The target is the preprotein translocase subunit SecB from Streptomyces, or possibly one domain of it. Its binding site combines the edge of a β-sheet, where backbone groups are available for hydrogen bonding, with neighbouring helices that carry both nonpolar and charged side chains.

Target sequence: MTRKQERAKQPIKGPELGTLIDNAELQDVVFLELHGARLGVDDVSKLPPPDGTTMKVWFRADSDQIQVRCRLELRTSEAQFRADAAAAFVITGELPTDEGVQAGFTQRIGVAVVYPYLREAVHDLARRLGVEPPILSLIAQSLEKLHTDTSSS

The binder is a 68-residue miniprotein with one strand and three helices.

Starting sequence: SNWKEFFELDITKEEVIAILRKLKGAGFDPYNAAGLIALIDVARARQEGEDEDETIDEAMEEAREVLQ

The two are predicted to dock like this:
């Protein structure tokens, strides 16, 4: 028997996804968790692993909505952060029941809508803690090193 | 409670830099929304052992359809 459940998590492209995107309207973005803390420096054996980012994404569909949830966890040498938020999209047409179509929406629209809210929240937490904003710093530093030619502009 | 897990991504600074170089070489501006989506897609492909070049090609086609 084919493992349809595993394939339902694969994003599906096509007219049904295009229609869903056209019919979706962002209703709200709600934070579920905000956390920021300076890392301790009095026990070196408890130092966190090297800088890194973890992002986890969920979705769900209910009656006339698709919700996309993203949790961003980020660690630097100075601090750790977690921001968890969900976007609710109201669907004005028929809500597709195919999980692959819902996953496609999550990938193409949902993450792009939620992620900037997470980035801004982590930036604000970093400012409140008096540390370098980690998302902007990590991504900006990476881009700057790659764009050696653009640094002359 | 009824959340369906779509994916989980763990990415290091070195991995971000490597993927950004590929995207820049392919003509992406990795700093805009389409670039962010492409970065995540390529990072997932690397994590899953899928073809990164094919993933980049697909991301470019999708970006043209969306961004026009």
């Amino acid at each position: 028997m084919t493992r349809k459940q595993e394939r339902a998590k694969q994003p599906i492209k096509g007219p049904e996804l295009g229609t869903l995107i056209d019919n979706a309207e962002l209703q709200d973005v709600v934070f579920l968790e905000l956390h920021g803390a300076r890392l301790g420096v009095d026990d070196v054996s408890k130092l966190p692993p090297p800088d890194g980012t973890t992002m986890k994404v969920w979705f769900r569909a209910d009656s006339d909505q698709i919700q996309v949830r993203c949790r961003l966890e980020l660690r630097t040498s100075e601090a750790q952060f977690r921001a968890d938020a969900a976007a609710a999209f109201v669907i004005t047409g028929e809500l597709p029941t195919d999980e692959g179509v819902q996953a496609g929406f999550t990938q193409r629209i949902g993450v792009a809508v939620v992620y900037p809210y997470l980035r801004e929240a982590v930036h604000d937490l970093a400012r409140r803690l008096g540390v370098e904003p980690p998302i902007l710093s990590l991504i900006a530093q990476s881009l700057e090193k790659l764009h050696t030619d653009t640094s002359s502009s | 409670s009824n959340w369906k897990e779509f994916f989980e991504l763990d990415i290091t600074k070195e991995e971000v830099i490597a993927i950004l170089r590929k995207l820049k070489g392919a003509g992406f501006d990795p700093y805009n929304a389409a670039g962010l989506i492409a970065l995540i897609d390529v990072a997932r492909a690397r994590q899953e052992g899928e073809d990164e070049d094919e993933t980049i090609d697909e991301a470019m086609e999708e970006a043209r359809e969306v961004l026009q």

All structures and binding effects described here are computed predictions, and none has been measured in the laboratory. Each round makes substitutions in the reference, the best design so far, and is judged against it. Residues belong to the binder unless identified as the target's.

## Round 1: T12V/D41L

T12V/D41L is predicted to weaken binding, and the starting design remains the reference. T12, on the strand, only grazes target D51, while D41 in helix 2 hydrogen-bonds to target Q107. Leucine cannot make that bond, which may explain the loss, but the variant cannot be placed reliably on the target.

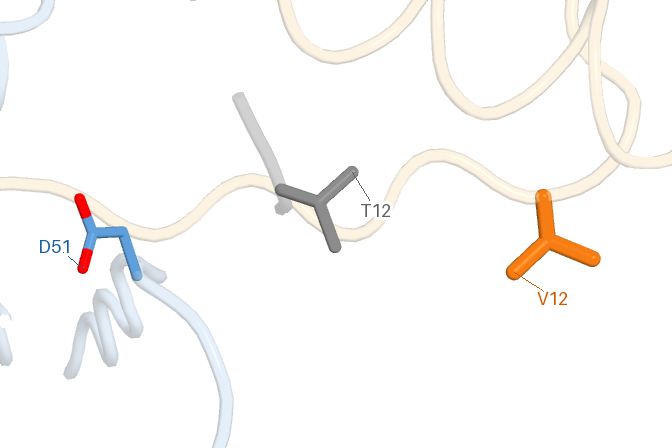
T12V near target D51, with the variant overlaid on the reference pose, the old side chain in gray, the new one in orange and target residues in blue. Dashes in these pictures mark polar contacts in a single prediction; the discussion ignores those that don't recur across predictions.

## Round 2: W3Q/K4Y

With W3Q/K4Y, the modelled interaction gets weaker, so both are dropped. W3, just before the strand, lies against target W58, F59, R60, Q67, R69 and A86, and K4 forms a salt bridge with target E99. The new contacts are uncertain, but losing either the broad indole ring or the positive charge could be costly.

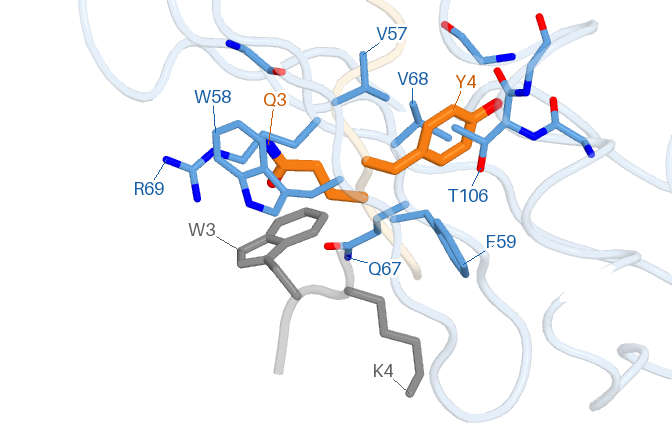
W3Q/K4Y overlaid on the reference pose, among target residues including W58, F59, Q67 and R69.

## Round 3: E8S/I17V

E8S/I17V is predicted to be harmless, but offers no gain and is not kept. S8 still touches target K56, while V17 in helix 1 keeps target S142 and loses target L146. Elsewhere, the salt bridge from E5 to target K56 disappears and one from D41 to target R108 forms, so gains and losses may cancel.

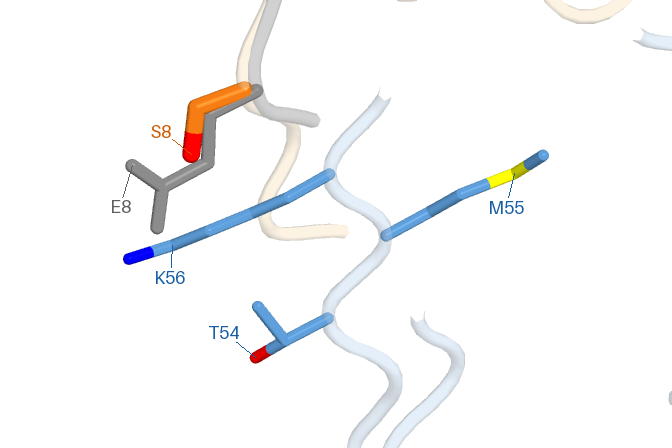
E8S beside target T54, M55 and K56.

## Round 4: L9Y/R21V

The pair L9Y/R21V is predicted to diminish binding and is discarded. In the reference, the L9 backbone pairs with target M55, and R21 in helix 1 rests against target L146. Tyrosine may crowd the strand, or valine may lack the reach of arginine, but no dependable model of the complex emerges to distinguish these ideas.

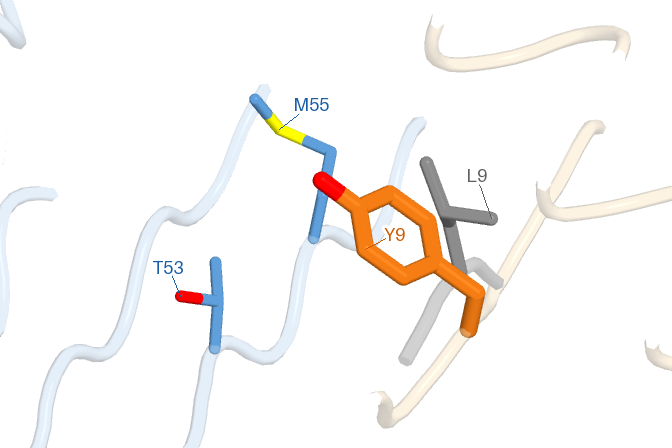
L9Y beside target T53 and M55.

## Round 5: E8P/L9I

E8P/L9I is predicted to be harmful, and the reference stands. E8 lies against target K56, next to the backbone bond between L9 and target M55. The variant's placement is unresolved. Proline is a plausible cause, since it lacks an amide hydrogen and distorts regular strands, although isoleucine may also contribute.

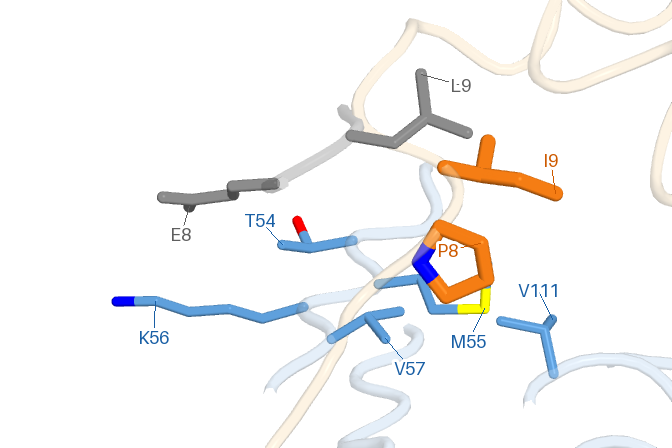
E8P/L9I overlaid on the reference pose, with target T54, M55, K56, V57 and V111.

## Round 6: F6T/L20Y/L36Y/A63R

Together, F6T/L20Y/L36Y/A63R are predicted to weaken binding, and none is retained. F6 sits between the target's sheet (V57, F59) and a target helix (A103, T106, Q107). L20 meets target S142 and L143, L36 meets target Y115, and A63 makes no lasting contact. Threonine might underfill its site and the tyrosines might overfill theirs, but the variant has no trustworthy binding geometry.

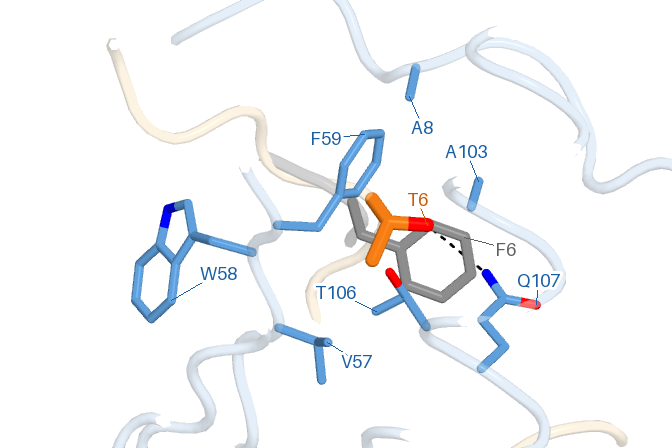
F6T among target residues including V57, F59, A103, T106 and Q107.

## Round 7: E5K/F6L

E5K/F6L is predicted to strengthen binding greatly, and this variant becomes the reference. K5 stays against target W58 but gives up the salt bridge to target K56. L6 loses target P11, yet preserves the backbone bond to target V57 and the packing between sheet and helix.

No added contact explains the gain. Leucine may fit this recess more comfortably than a rigid aromatic ring, although its effect is not separated from the charge reversal next door.

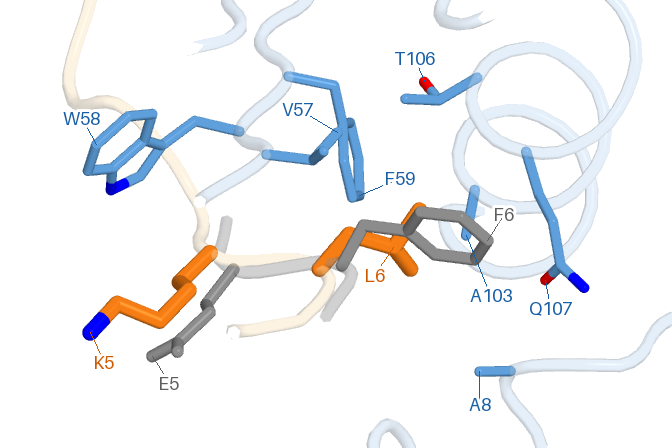
E5K/F6L with target residues including V57, W58, F59, A103 and T106.

## Round 8: I11A/E48Q

The modelled interaction gets much weaker with I11A/E48Q, which is rejected. A11 keeps the backbone bond that I11 makes to target T53, but the binder shifts position. Residue 48 in helix 2 has no persistent target contact in either form. One reading is that a large side chain at 11 helps seat this end of the strand.

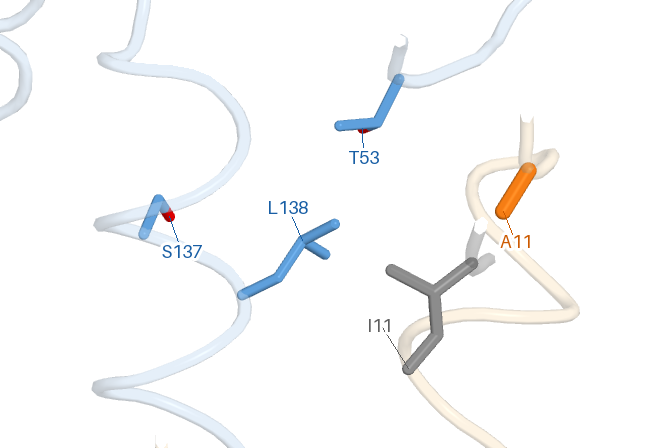
I11A with target T53, S137 and L138.

## Round 9: K4F/L36Y

K4F/L36Y is predicted to diminish binding sharply and is set aside. F4 retains the backbone bond and packing with target F59 but cannot form the salt bridge to target E99. Y36, like leucine, touches target Y115, although the binder moves and E62 loses its packing against target R108. The missing charge, the added bulk or both could be responsible.

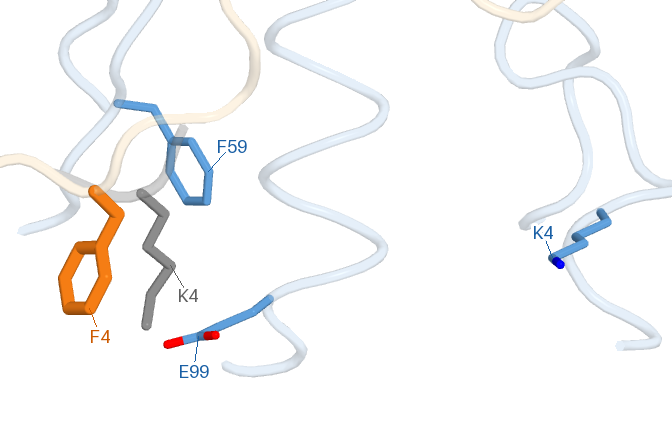
Binder substitution K4F beside the target's K4, F59 and E99.

## Round 10: W3E/T12Y

W3E/T12Y is predicted to be very harmful, so the reference is unchanged. E3 forms a salt bridge with target R69, but of the tryptophan's extensive packing it retains only target W58. Y12 reaches target P49 and G52. Taken with round 2, this suggests that a smaller polar side chain replaces the ring poorly, even with a complementary charge.

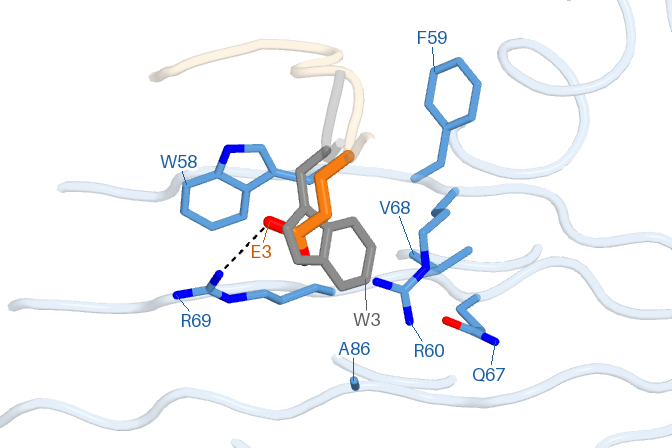
W3E with target residues including W58, F59, R60, Q67, R69 and A86.

## Round 11: K5E/L6Q

K5E/L6Q is predicted to weaken binding and is not adopted. E5 still touches target W58, and Q6 has the same partners as leucine, so the contacts alone do not explain the result. Glutamine probably pays a penalty for taking its polar amide out of water and into a largely nonpolar recess.

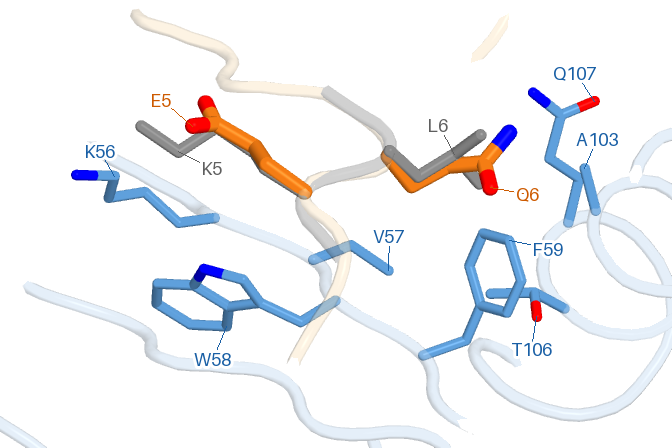
K5E/L6Q with target residues including K56, V57, W58, F59 and A103.

## Round 12: D10T/K13S/V16L/I37N

D10T/K13S/V16L/I37N is predicted to boost binding, and all four enter the reference. T10 preserves the hydrogen bond to target T54. In helix 1, S13 largely withdraws from target D51 and I135, while L16 settles against target I135 and L136, where valine only skims the latter. In helix 2, N37 trades contact with target A112 for a hydrogen bond to the backbone of target R108. The fuller packing and the new bond are both plausible contributors.

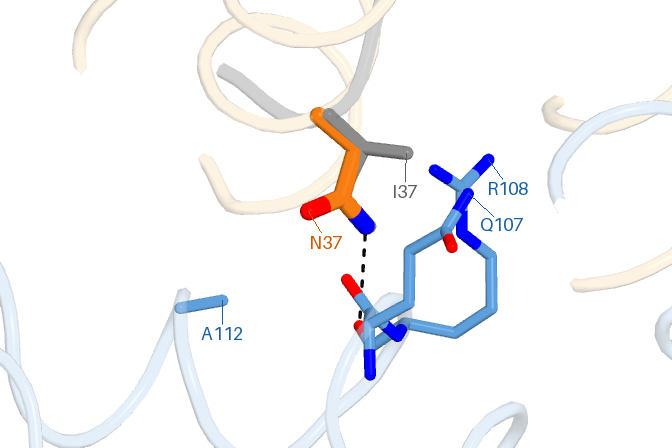
I37N beside target Q107, R108 and A112.

## Round 13: R44H/E58T

With R44H/E58T, the modelled interaction gets far weaker, and neither is kept. In helix 2, H44 loses the arginine's hydrogen bond to target Q107 and merely brushes target R7. Residue 58 in helix 3 has no stable contact before or after. The damage may be indirect: D41 loses its salt bridge to target R108, N37 its packing there, and S1 its hydrogen bond to target R60.

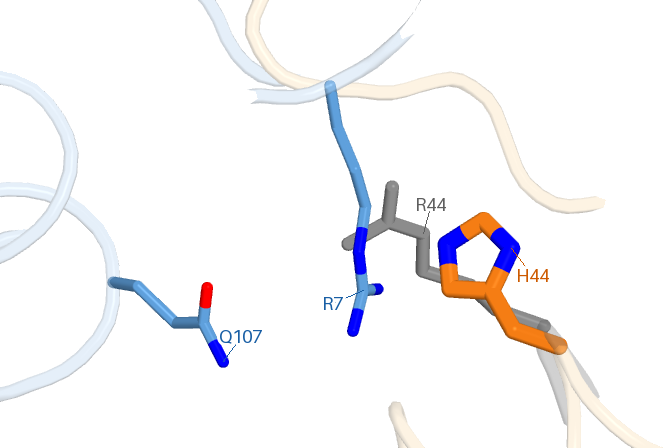
R44H with target R7 and Q107.

## Round 14: K4R/E58L

K4R/E58L is predicted to leave binding about the same, so the reference stays. R4 reproduces the lysine's contacts with target F59 and E99, including the salt bridge, which supports the idea that positive charge matters here. L58 makes only glancing contact with target K9, and a new salt bridge from E65 to target K13 brings no evident net benefit.

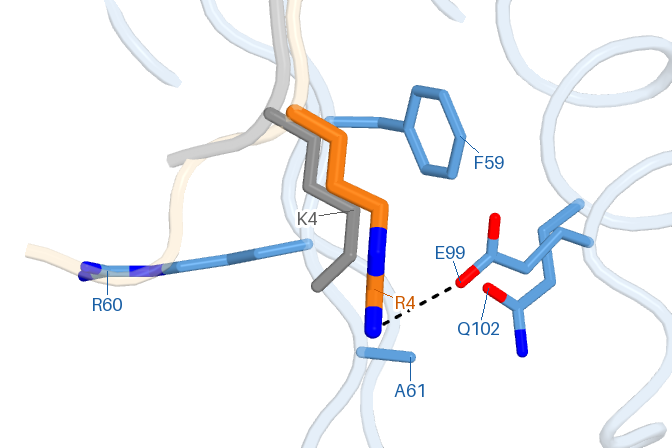
K4R with target F59, R60, A61, E99 and Q102.

## Round 15: F7I/R44M

F7I/R44M is predicted to be neutral and is not carried forward. I7 keeps the backbone bond and packing with target V57, though it loses target M55. M44 gives up the hydrogen bond to target Q107. That bond therefore seems dispensable, and its loss alone is unlikely to explain round 13.

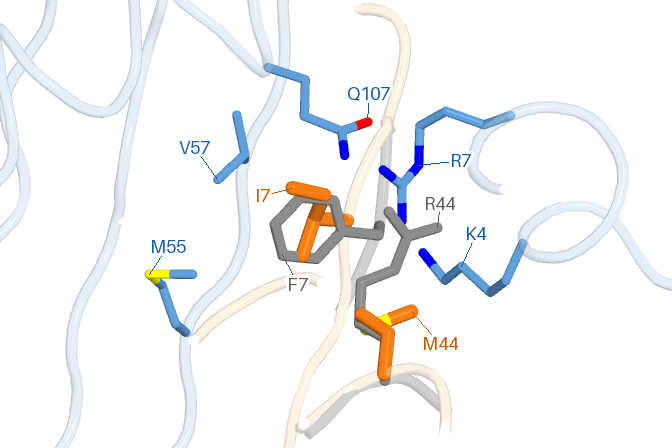
F7I/R44M with the target's K4, R7, M55, V57 and Q107.

## Round 16: K5E/I11M

K5E/I11M is predicted to strengthen binding and becomes the reference. Residue 5 moves from target W58 to target K56, whose charge should suit glutamate. M11 keeps the backbone bond to target T53, while I17 leaves target I135 for target L138, Q141 and S142. Either substitution could account for the gain. Since glutamate is tolerated at 5, position 6 appears the likelier driver in rounds 7 and 11.

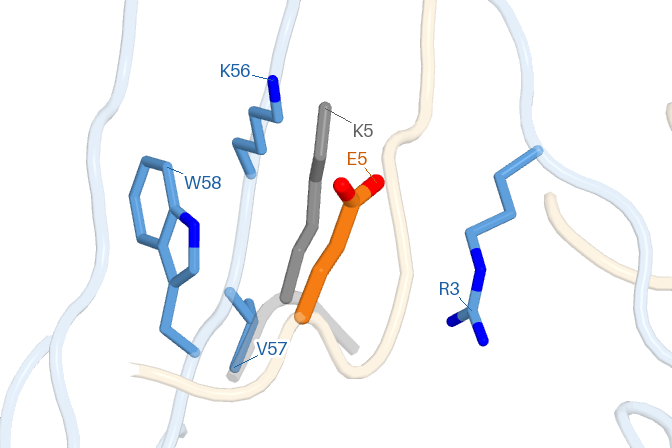
K5E with target R3, K56, V57 and W58.

## What the target wants from a binder

The best design overall comes from round 16 and is predicted to bind far more strongly than the start. It carries F6L/D10T/I11M/K13S/V16L/I37N, with position 5 restored to glutamate.

Final sequence: SNWKELFELTMTSEELIAILRKLKGAGFDPYNAAGLNALIDVARARQEGEDEDETIDEAMEEAREVLQ

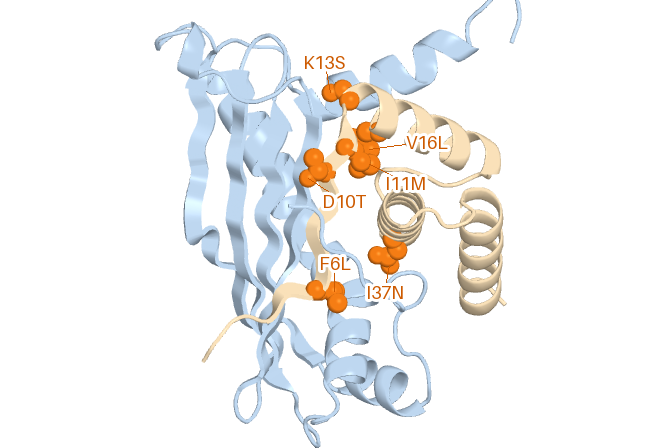
The final complex, with the target in pale blue, the binder in pale orange and side chains that differ from the start as orange spheres.

The predictions favor a binder that extends the target's sheet, pairing the backbone at positions 4, 6, 7, 9 and 11 with target F59, V57, M55 and T53. They favor tryptophan at 3, lysine or arginine at 4 opposite target E99, leucine in the recess at 6, a hydrogen-bonding side chain at 10 and a sizeable nonpolar one at 11. Positions 5, 7 and 8 tolerate some variety.

On the helices, the favored design has leucine at 16, nonpolar residues at 17 and 20 near target S142, and leucine at 36 against target V111, A112 and Y115. Polar and acidic residues N37, D41 and E62 surround target R108.

Substitutions to avoid include proline in the strand, polar replacements at 3 or 6, aromatic rings at 4, 9 or 36, alanine at 11, leucine at 41 and histidine at 44. Each appears only alongside other substitutions, so its individual predicted cost remains an inference.